# Substitutions in a helical minibinder against a Streptomyces CopG-family protein

The starting design is a 74-residue minibinder that lays two helices against its target, a CopG-family ribbon-helix-helix protein from Streptomyces.

Target sequence: MPKDSTAPASVVDTQQVSRLSVNINQDTAEKIRVYRKRRGVSITETIRRAVAILALLDEETAKDSEVLIKSKDGKNIRQLWMV

Starting design: NNEKESKEEKRRRLIRYLETFSNLREKAVNQLESEIEKGDDSEESKEIKEILKNFIQSVDEVMASAIKKLKEIN

The two are predicted to dock like this:
Amino acid sequence: MPKDSTAPASVVDTQQVSRLSVNINQDTAEKIRVYRKRRGVSITETIRRAVAILALLDEETAKDSEVLIKSKDGKNIRQLWMV
Amino acid sequence: NNEKESKEEKRRRLIRYLETFSNLREKAVNQLESEIEKGDDSEESKEIKEILKNFIQSVDEVMASAIKKLKEIN
Repeated sequence: MPKDSTAPASVVDTQQVSRLSVNINQDTAEKIRVYRKRRGVSITETIRRAVAILALLDEETAKDSEVLIKSKDGKNIRQLWMV
Repeated sequence: NNEKESKEEKRRRLIRYLETFSNLREKAVNQLESEIEKGDDSEESKEIKEILKNFIQSVDEVMASAIKKLKEIN
């Protein structure tokens, strides 16, 4: 299974960015429903927040940064992989 | 990371960003059109359409912000 990527982002024109995809299925809708209920916000606000975060993460990773998730007690740190 | 970015590097980054979201927008529109064409009036289908419409609107807002930044470089 170890396939290295031979198509590095730096040599690929803007076509590589098309990897991001949209598939709003029932699993997606369920996750959105859970978020709306937990946060007490509208679907409009939920989606706006999701897109804003996607845009932020895309911008930061384009600057050669990593996205990390750290637990409040500091015991667990993991990298969030953008696909 | 905090290195000074040239005007051209910033322009190229913003153009790549716009192309990314434009592609996402296109795919969302295609999915919405497909969902509408099904003629499915179930609550599940209505919810998927609503999510897609909100996604498209939110992407348009993000792209408008990036276009404004791109114009400020010029």

The binder's first helix runs along the target's Leu20 to Ile24 stretch, mostly loop, and also meets target Leu54, Ala55 and Glu59. Its second helix covers a hydrophobic surface formed by target Ile24, Ala29, Ile32, Ile43, Ile47 and Val51. Salt bridges join binder Arg13 to target Glu59 and binder Glu47 to target Arg33.

All structures and binding changes described here are computational predictions, not experimental observations. Each trial modifies the best design so far and is compared with it. Residues belong to the binder unless marked as the target's.

## 1. Asn1Ala and Glu47Ile

Asn1, at the amino terminus, has no lasting contact with the target. Glu47, in the second helix, rests against target Ala29 and pairs with target Arg33. The predicted binding call for these substitutions is a large loss.

The variant has no reliably predicted position on the target. Isoleucine cannot balance an arginine's charge, so the missing salt bridge is a plausible contributor, although the two changes are not separated.

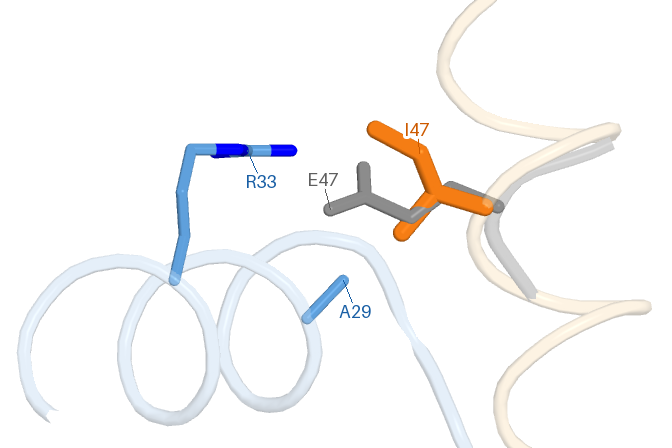
Glu47Ile beside target Ala29 and Arg33, with the old side chain in gray, the new one in orange and the target's residues in blue. Dashes in these pictures mark polar contacts in a single prediction; some don't hold up in repeat predictions, and the text doesn't count them.

## 2. Glu19Asp, Glu50Met, Ile51His and Ser58Ala

Glu19, in the first helix, grazes target Val17. In the second, Glu50 meets target Ile43, Ser58 meets target Val51, and Ile51 nestles among target Ile24, Ala29, Ile32 and Ile43. The thing to know about this set is that it greatly weakens the modelled interaction.

No dependable bound arrangement emerges. Ile51His is the most obvious suspect, since it puts a polar ring into an aliphatic cluster, but the other substitutions may contribute.

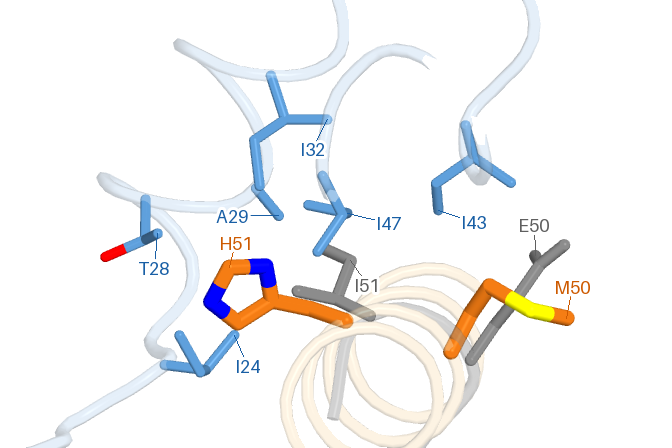
Ile51His and Glu50Met, overlaid on the earlier design's pose, near target Ile24, Ala29, Ile32 and Ile43.

## 3. Leu24Lys and Asn54Ala

Leu24, in the first helix, lies against target Leu20, Ser21 and Val22. Asn54, in the second, hydrogen-bonds to target Thr44 and touches target Ile47. The variant loses much of its predicted affinity.

Its placement is too uncertain for new contacts to be read. A likely cause is the lysine, whose charge would be costly to bury beside the target's leucine and valine.

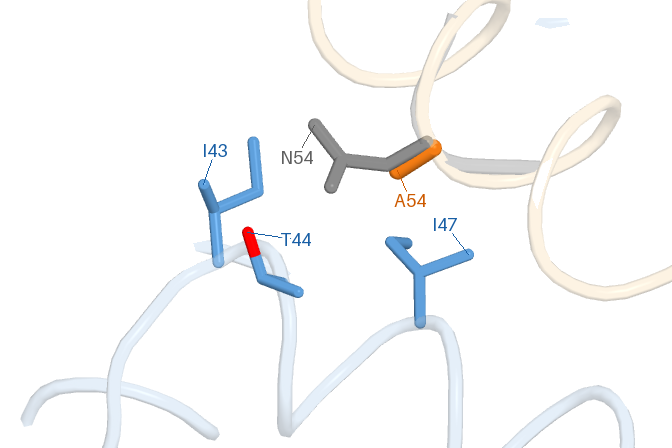
Asn54Ala, overlaid on the earlier design's pose, with target Ile43, Thr44 and Ile47.

## 4. Glu26Gln and Lys69Arg

Neither Glu26 in the first helix nor Lys69 near the end of the second touches the target consistently. The computed binding call for the pair is a gain, and both substitutions are carried forward.

Gln26 remains unengaged, whereas Arg69 forms a salt bridge with target Glu59. Arg13 also reaches target Ala62 and Tyr17 reaches target Glu59, while Val62 leaves target Val51. Arginine's broad guanidinium group may engage the carboxylate more readily than lysine does, though its share of the gain is not isolated.

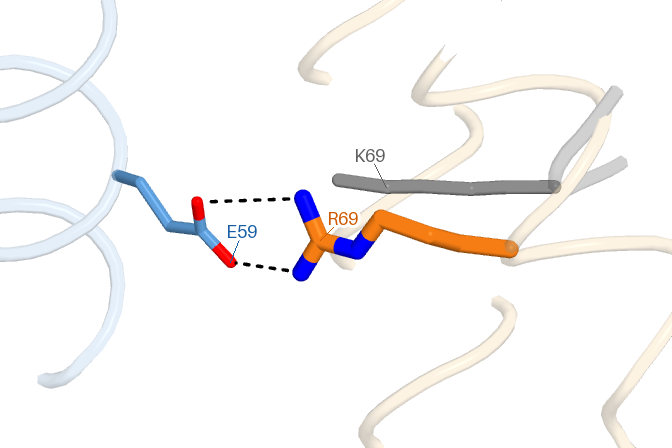
Lys69Arg and target Glu59.

## 5. Lys27Gly and Glu44Thr

Lys27, in the first helix, hydrogen-bonds to the backbone of target Leu20 and leans on target Val22. Glu44, early in the second, touches target Gln26. These substitutions leave the predicted interaction about the same and are not kept.

Gly27 only brushes the lysine's former partners, and Thr44 retains target Gln26. Asn23 gains contact with target Leu20, while Leu24, Glu47 and Phe55 each shed some packing. The lysine's hydrogen bond therefore seems dispensable.

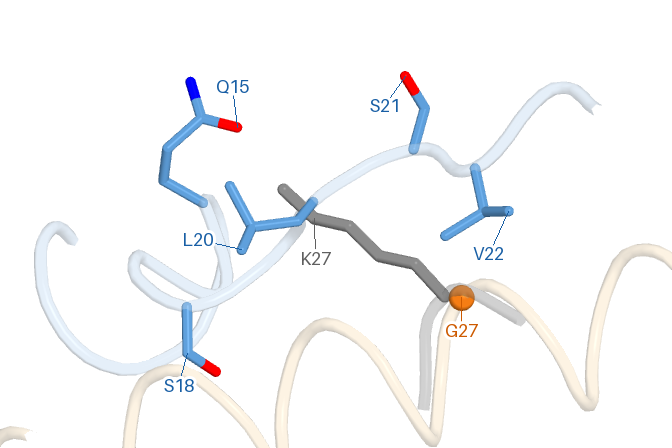
Lys27Gly beside target Leu20, Ser21 and Val22.

## 6. Tyr17Phe and Asn54Ala

Tyr17, in the first helix, contacts target Ala55 and Glu59. Asn54 hydrogen-bonds to target Thr44 and adjoins target Ile47. The variant gains predicted affinity and becomes the best design so far.

Phe17 keeps target Ala55 and Ala54 keeps target Ile47, each giving up its polar partner. Val62 returns to target Val51 and Lys27 meets target Ser21, while Ile48 leaves target Asn25. Both substitutions remove polar groups, which may make this surface cheaper to bury. The result also points to Leu24Lys as the main liability in trial 3.

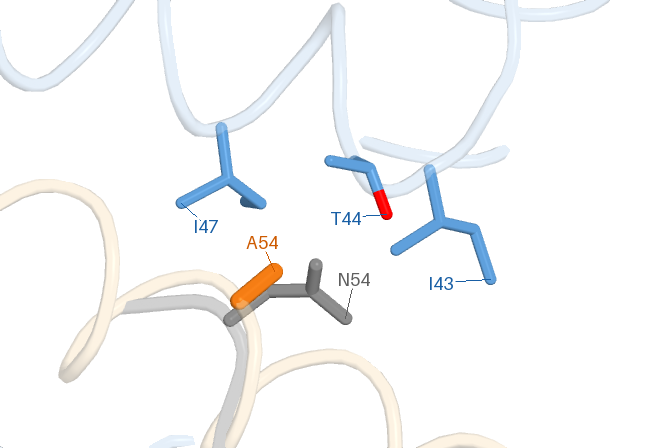
Asn54Ala with target Ile43, Thr44 and Ile47.

## 7. Asn23Ala and Ala28Gly

Both positions lie in the first helix, where Asn23 lightly touches target Leu20 and Ala28 skims target Val22. The modelled binding call is essentially no change, and the pair is not adopted.

Ala23 grazes target Val17, Gly28 stays marginally in touch with target Val22, and Phe55 loses target Ile47. Neither original side chain appears to supply much of the interaction.

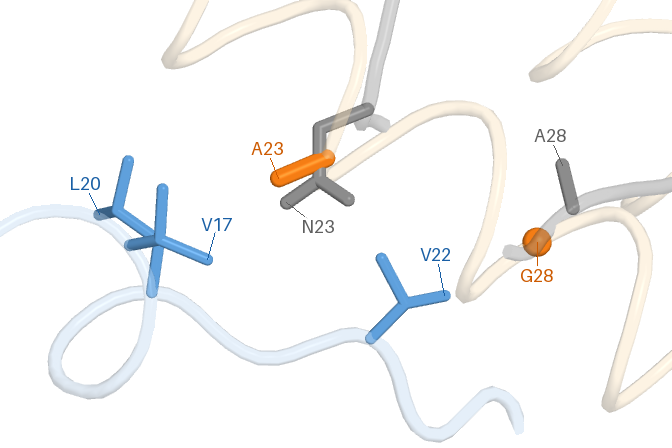
Asn23Ala and Ala28Gly near target Val17, Leu20 and Val22.

## 8. Phe21Ile and Glu50Met

Phe21, in the first helix, spreads over target Leu54, Ala55 and Asp58, while Glu50 rests on target Ile43. Together the substitutions are expected to weaken the interaction severely.

The variant cannot be placed with confidence. Isoleucine is hydrophobic, but its shorter, branched shape probably cannot cover the same surface as an aromatic ring. Glu50Met, also present in trial 2, may share responsibility.

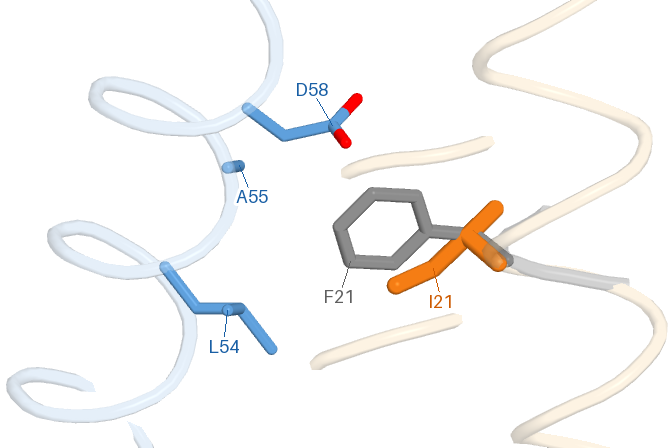
Phe21Ile, overlaid on the earlier design's pose, with target Leu54, Ala55 and Asp58.

## 9. Ala28Val and Glu47Gln

Ala28 sits just within reach of target Val22, and Glu47 makes its salt bridge with target Arg33. The variant loses predicted affinity.

Val28 fits more closely against target Val22, and Gln31 gains a hydrogen bond to target Asn23, though Lys27 leaves target Ser21. Gln47 releases the arginine and only skirts target Ala29 and Ile43. Because glutamine resembles glutamate in size, the missing charge is the likely cost, apparently outweighing the added packing.

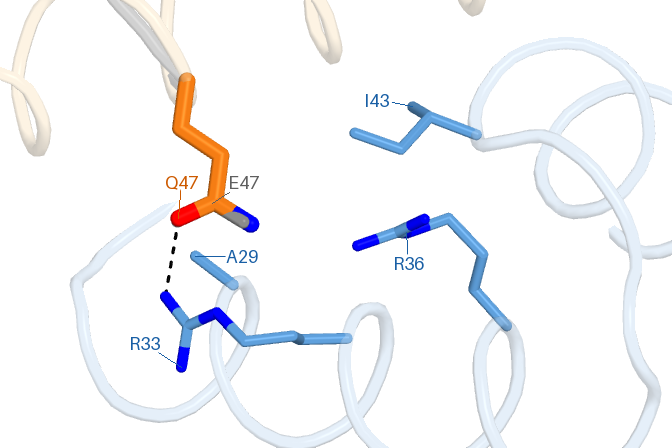
Glu47Gln among target Ala29, Arg33, Arg36 and Ile43.

## 10. Arg13Leu, Phe21Met, Ile51Tyr and Ser58Glu

Arg13, in the first helix, pairs with target Glu59 and lies against target Ala62 and the like-charged target Lys63. Phe21 covers target Leu54, Ala55 and Asp58; Ile51 contacts target Ile24, Ala29, Ile32 and Ile47; and Ser58 meets target Val51. The predicted binding call is a large loss.

No trustworthy complex results. The set removes a salt bridge and an aromatic contact, may crowd the aliphatic cluster, and brings a charge up to a valine. Any of these could matter.

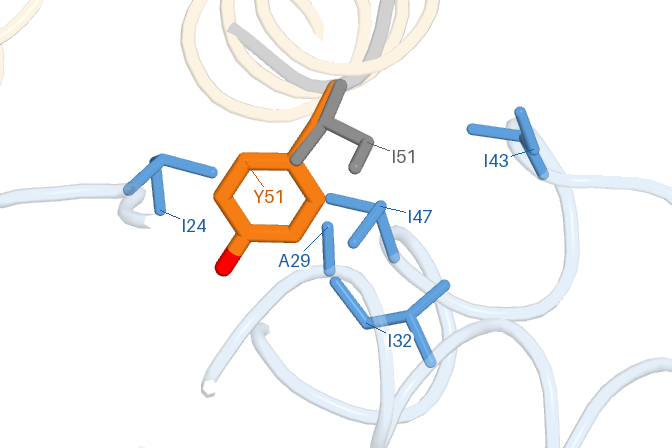
Ile51Tyr, overlaid on the earlier design's pose, among target Ile24, Ala29, Ile32, Ile43 and Ile47.

## 11. Ser58Asn and Val59Gln

These neighbours in the second helix both face target Val51, Ser58 closely and Val59 only marginally. The main point about this pair is that it sharply weakens the computed interaction.

The bound geometry is unresolved. Both new side chains are larger and end in amides, which probably fit poorly against a valine side chain that offers no hydrogen-bonding partner.

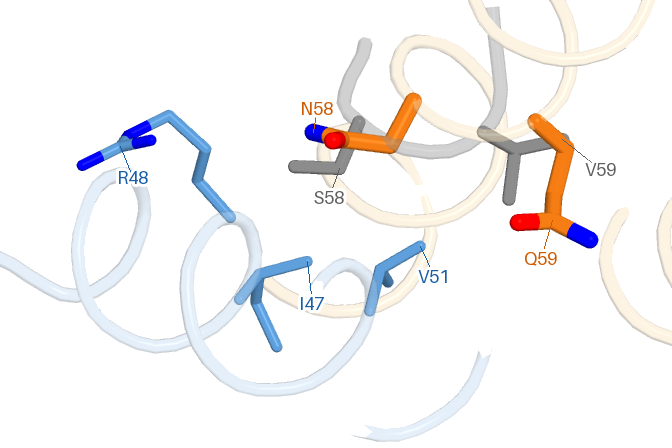
Ser58Asn and Val59Gln with target Ile47, Arg48 and Val51.

## 12. Asn23Ala, Lys27Gly, Glu44Leu and Ser58Ala

Asn23 grazes target Leu20, and Lys27 lies along target Leu20, Ser21 and Val22. Glu44 has no persistent contact in this design, and Ser58 touches target Val51. The variant gains modelled affinity, and all four substitutions are carried forward.

Ala23 settles on target Leu20, Gly27 keeps only faint contacts, Leu44 rests on target Gln26, and Ala58 retains target Val51. Replacing polar and charged side chains may lower the cost of displacing water from the interface. No single substitution can be credited.

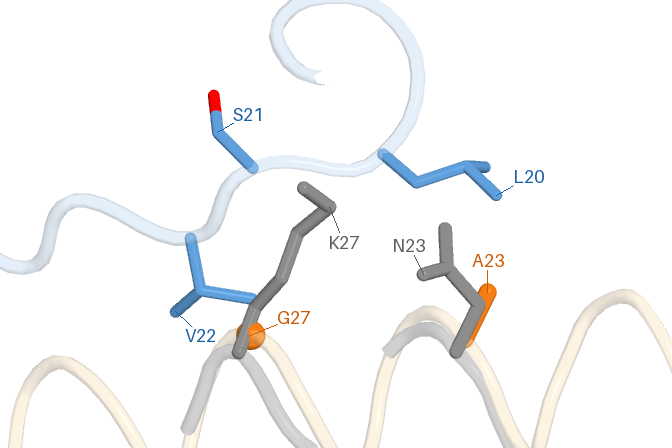
Lys27Gly and Asn23Ala along target Leu20, Ser21 and Val22.

## 13. Ala58Ser and Lys68Arg

Ala58 contacts target Val51, while Lys68, late in the second helix, has no regular partner on the target. The computed binding call is no appreciable change, and the best design so far stands.

Ser58 makes the same contact as alanine, and Arg68 stays unengaged. Position 58 seems to accept either small residue, suggesting that Ser58Ala explains neither the loss in trial 2 nor most of the gain in trial 12.

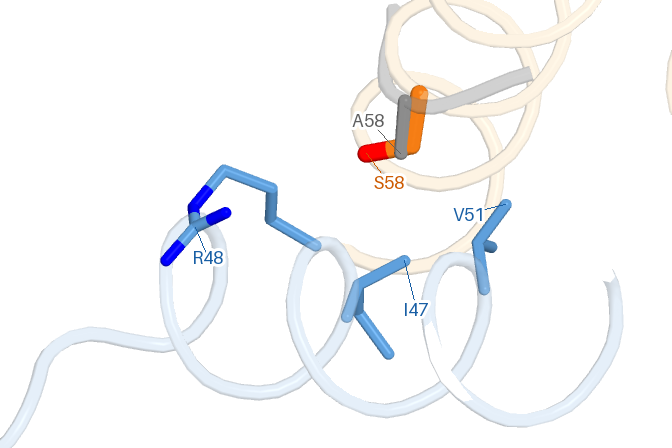
Ala58Ser with target Ile47, Arg48 and Val51.

## 14. Glu47Lys and Arg69Glu

Glu47 pairs with target Arg33, and Arg69 with target Glu59. Reversing both binder charges is predicted to weaken the interaction.

Lys47 finds no stable partner, and Glu69 sits close to the similarly charged target Glu59. Two lost salt bridges and an added repulsion plausibly account for the result, although their contributions cannot be separated.

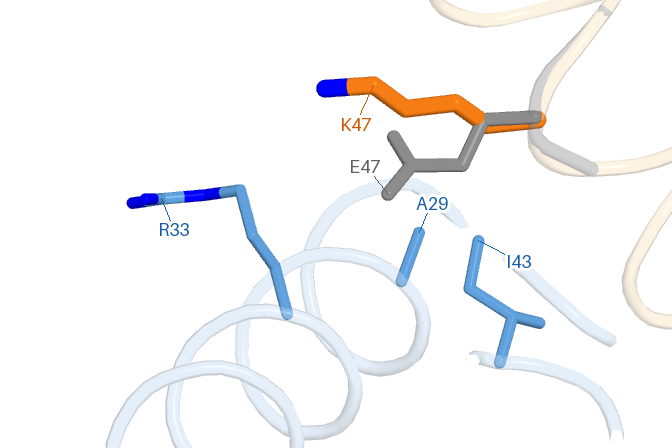
Glu47Lys near target Ala29, Arg33 and Ile43.

## 15. Leu24Asn and Ala58Gly

In the best design so far, Leu24 only lightly touches target Leu20, Val22 and Leu54, and Ala58 abuts target Val51. The variant suffers a large loss of predicted affinity.

It has no well-defined position on the target, and the leucine's light contacts do not readily explain so large an effect. Asparagine may be too polar for these surroundings, while glycine removes a packing methyl group and may destabilize the second helix.

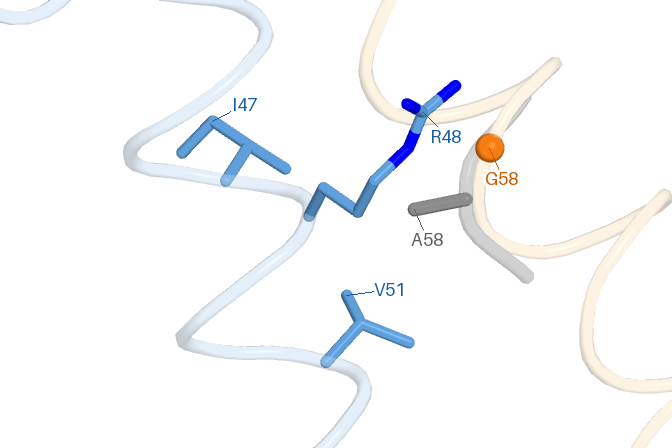
Ala58Gly, overlaid on the earlier design's pose, with target Ile47, Arg48 and Val51.

## 16. Phe21Asn and Ala58Ser

Phe21 lies across target Leu54, Ala55 and Asp58, and Ala58 sits against target Val51. The modelled binding call is a large loss.

Asn21 holds none of the ring's contacts and Val62 loses target Ala55, while Ser58 still meets target Val51. Since Ala58Ser is tolerated in trial 13, replacing the large hydrophobic ring with a small amide is the probable cause.

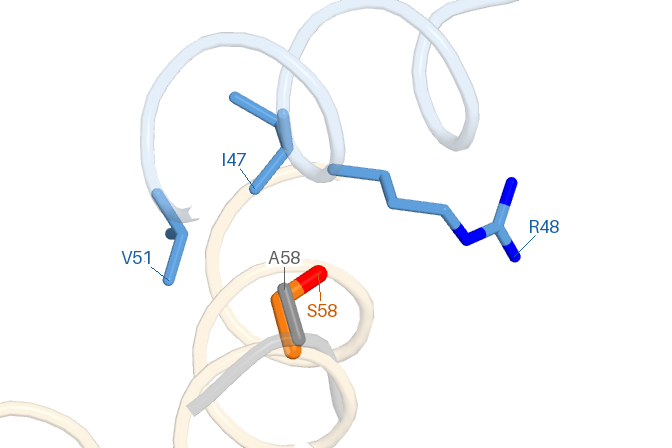
Ala58Ser beside target Ile47, Arg48 and Val51.

## The final design and what the target wants

The best design overall comes from trial 12. It carries Tyr17Phe, Asn23Ala, Glu26Gln, Lys27Gly, Glu44Leu, Asn54Ala, Ser58Ala and Lys69Arg. Its predicted binding is far better than that of the starting design, and its interface is modelled with confidence.

Final design: NNEKESKEEKRRRLIRFLETFSALRQGAVNQLESEIEKGDDSELSKEIKEILKAFIQAVDEVMASAIKRLKEIN

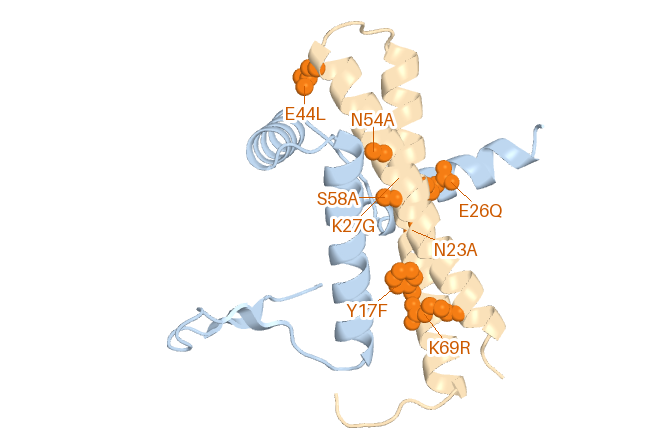
The whole final complex, with the target in pale blue, the binder in pale orange and the side chains that differ from the start as orange spheres.

The predictions favor a closely fitted hydrophobic centre, though every trial combines substitutions and individual preferences remain inferences. That centre uses phenylalanine at position 21 over target Leu54 and Ala55, isoleucine at 51 in the cluster around target Ile24 and Ile32, and leucine at 24. Position 58 suits alanine or serine against target Val51. Nearby, the predictions favor the less polar combination of Phe17, Ala23, Gly27, Leu44 and Ala54.

Around this centre they favor complementary charges, with Glu47 facing target Arg33, and Arg13 and Arg69 facing target Glu59. The final design also pairs Glu61 with target Arg48. The changes to avoid are those that accompany predicted losses: removing the ring at 21, placing polar residues at 24, putting histidine or tyrosine at 51 or methionine at 50, introducing larger polar groups at 58 and 59 or glycine at 58, and neutralizing or reversing the paired charges, especially at 47.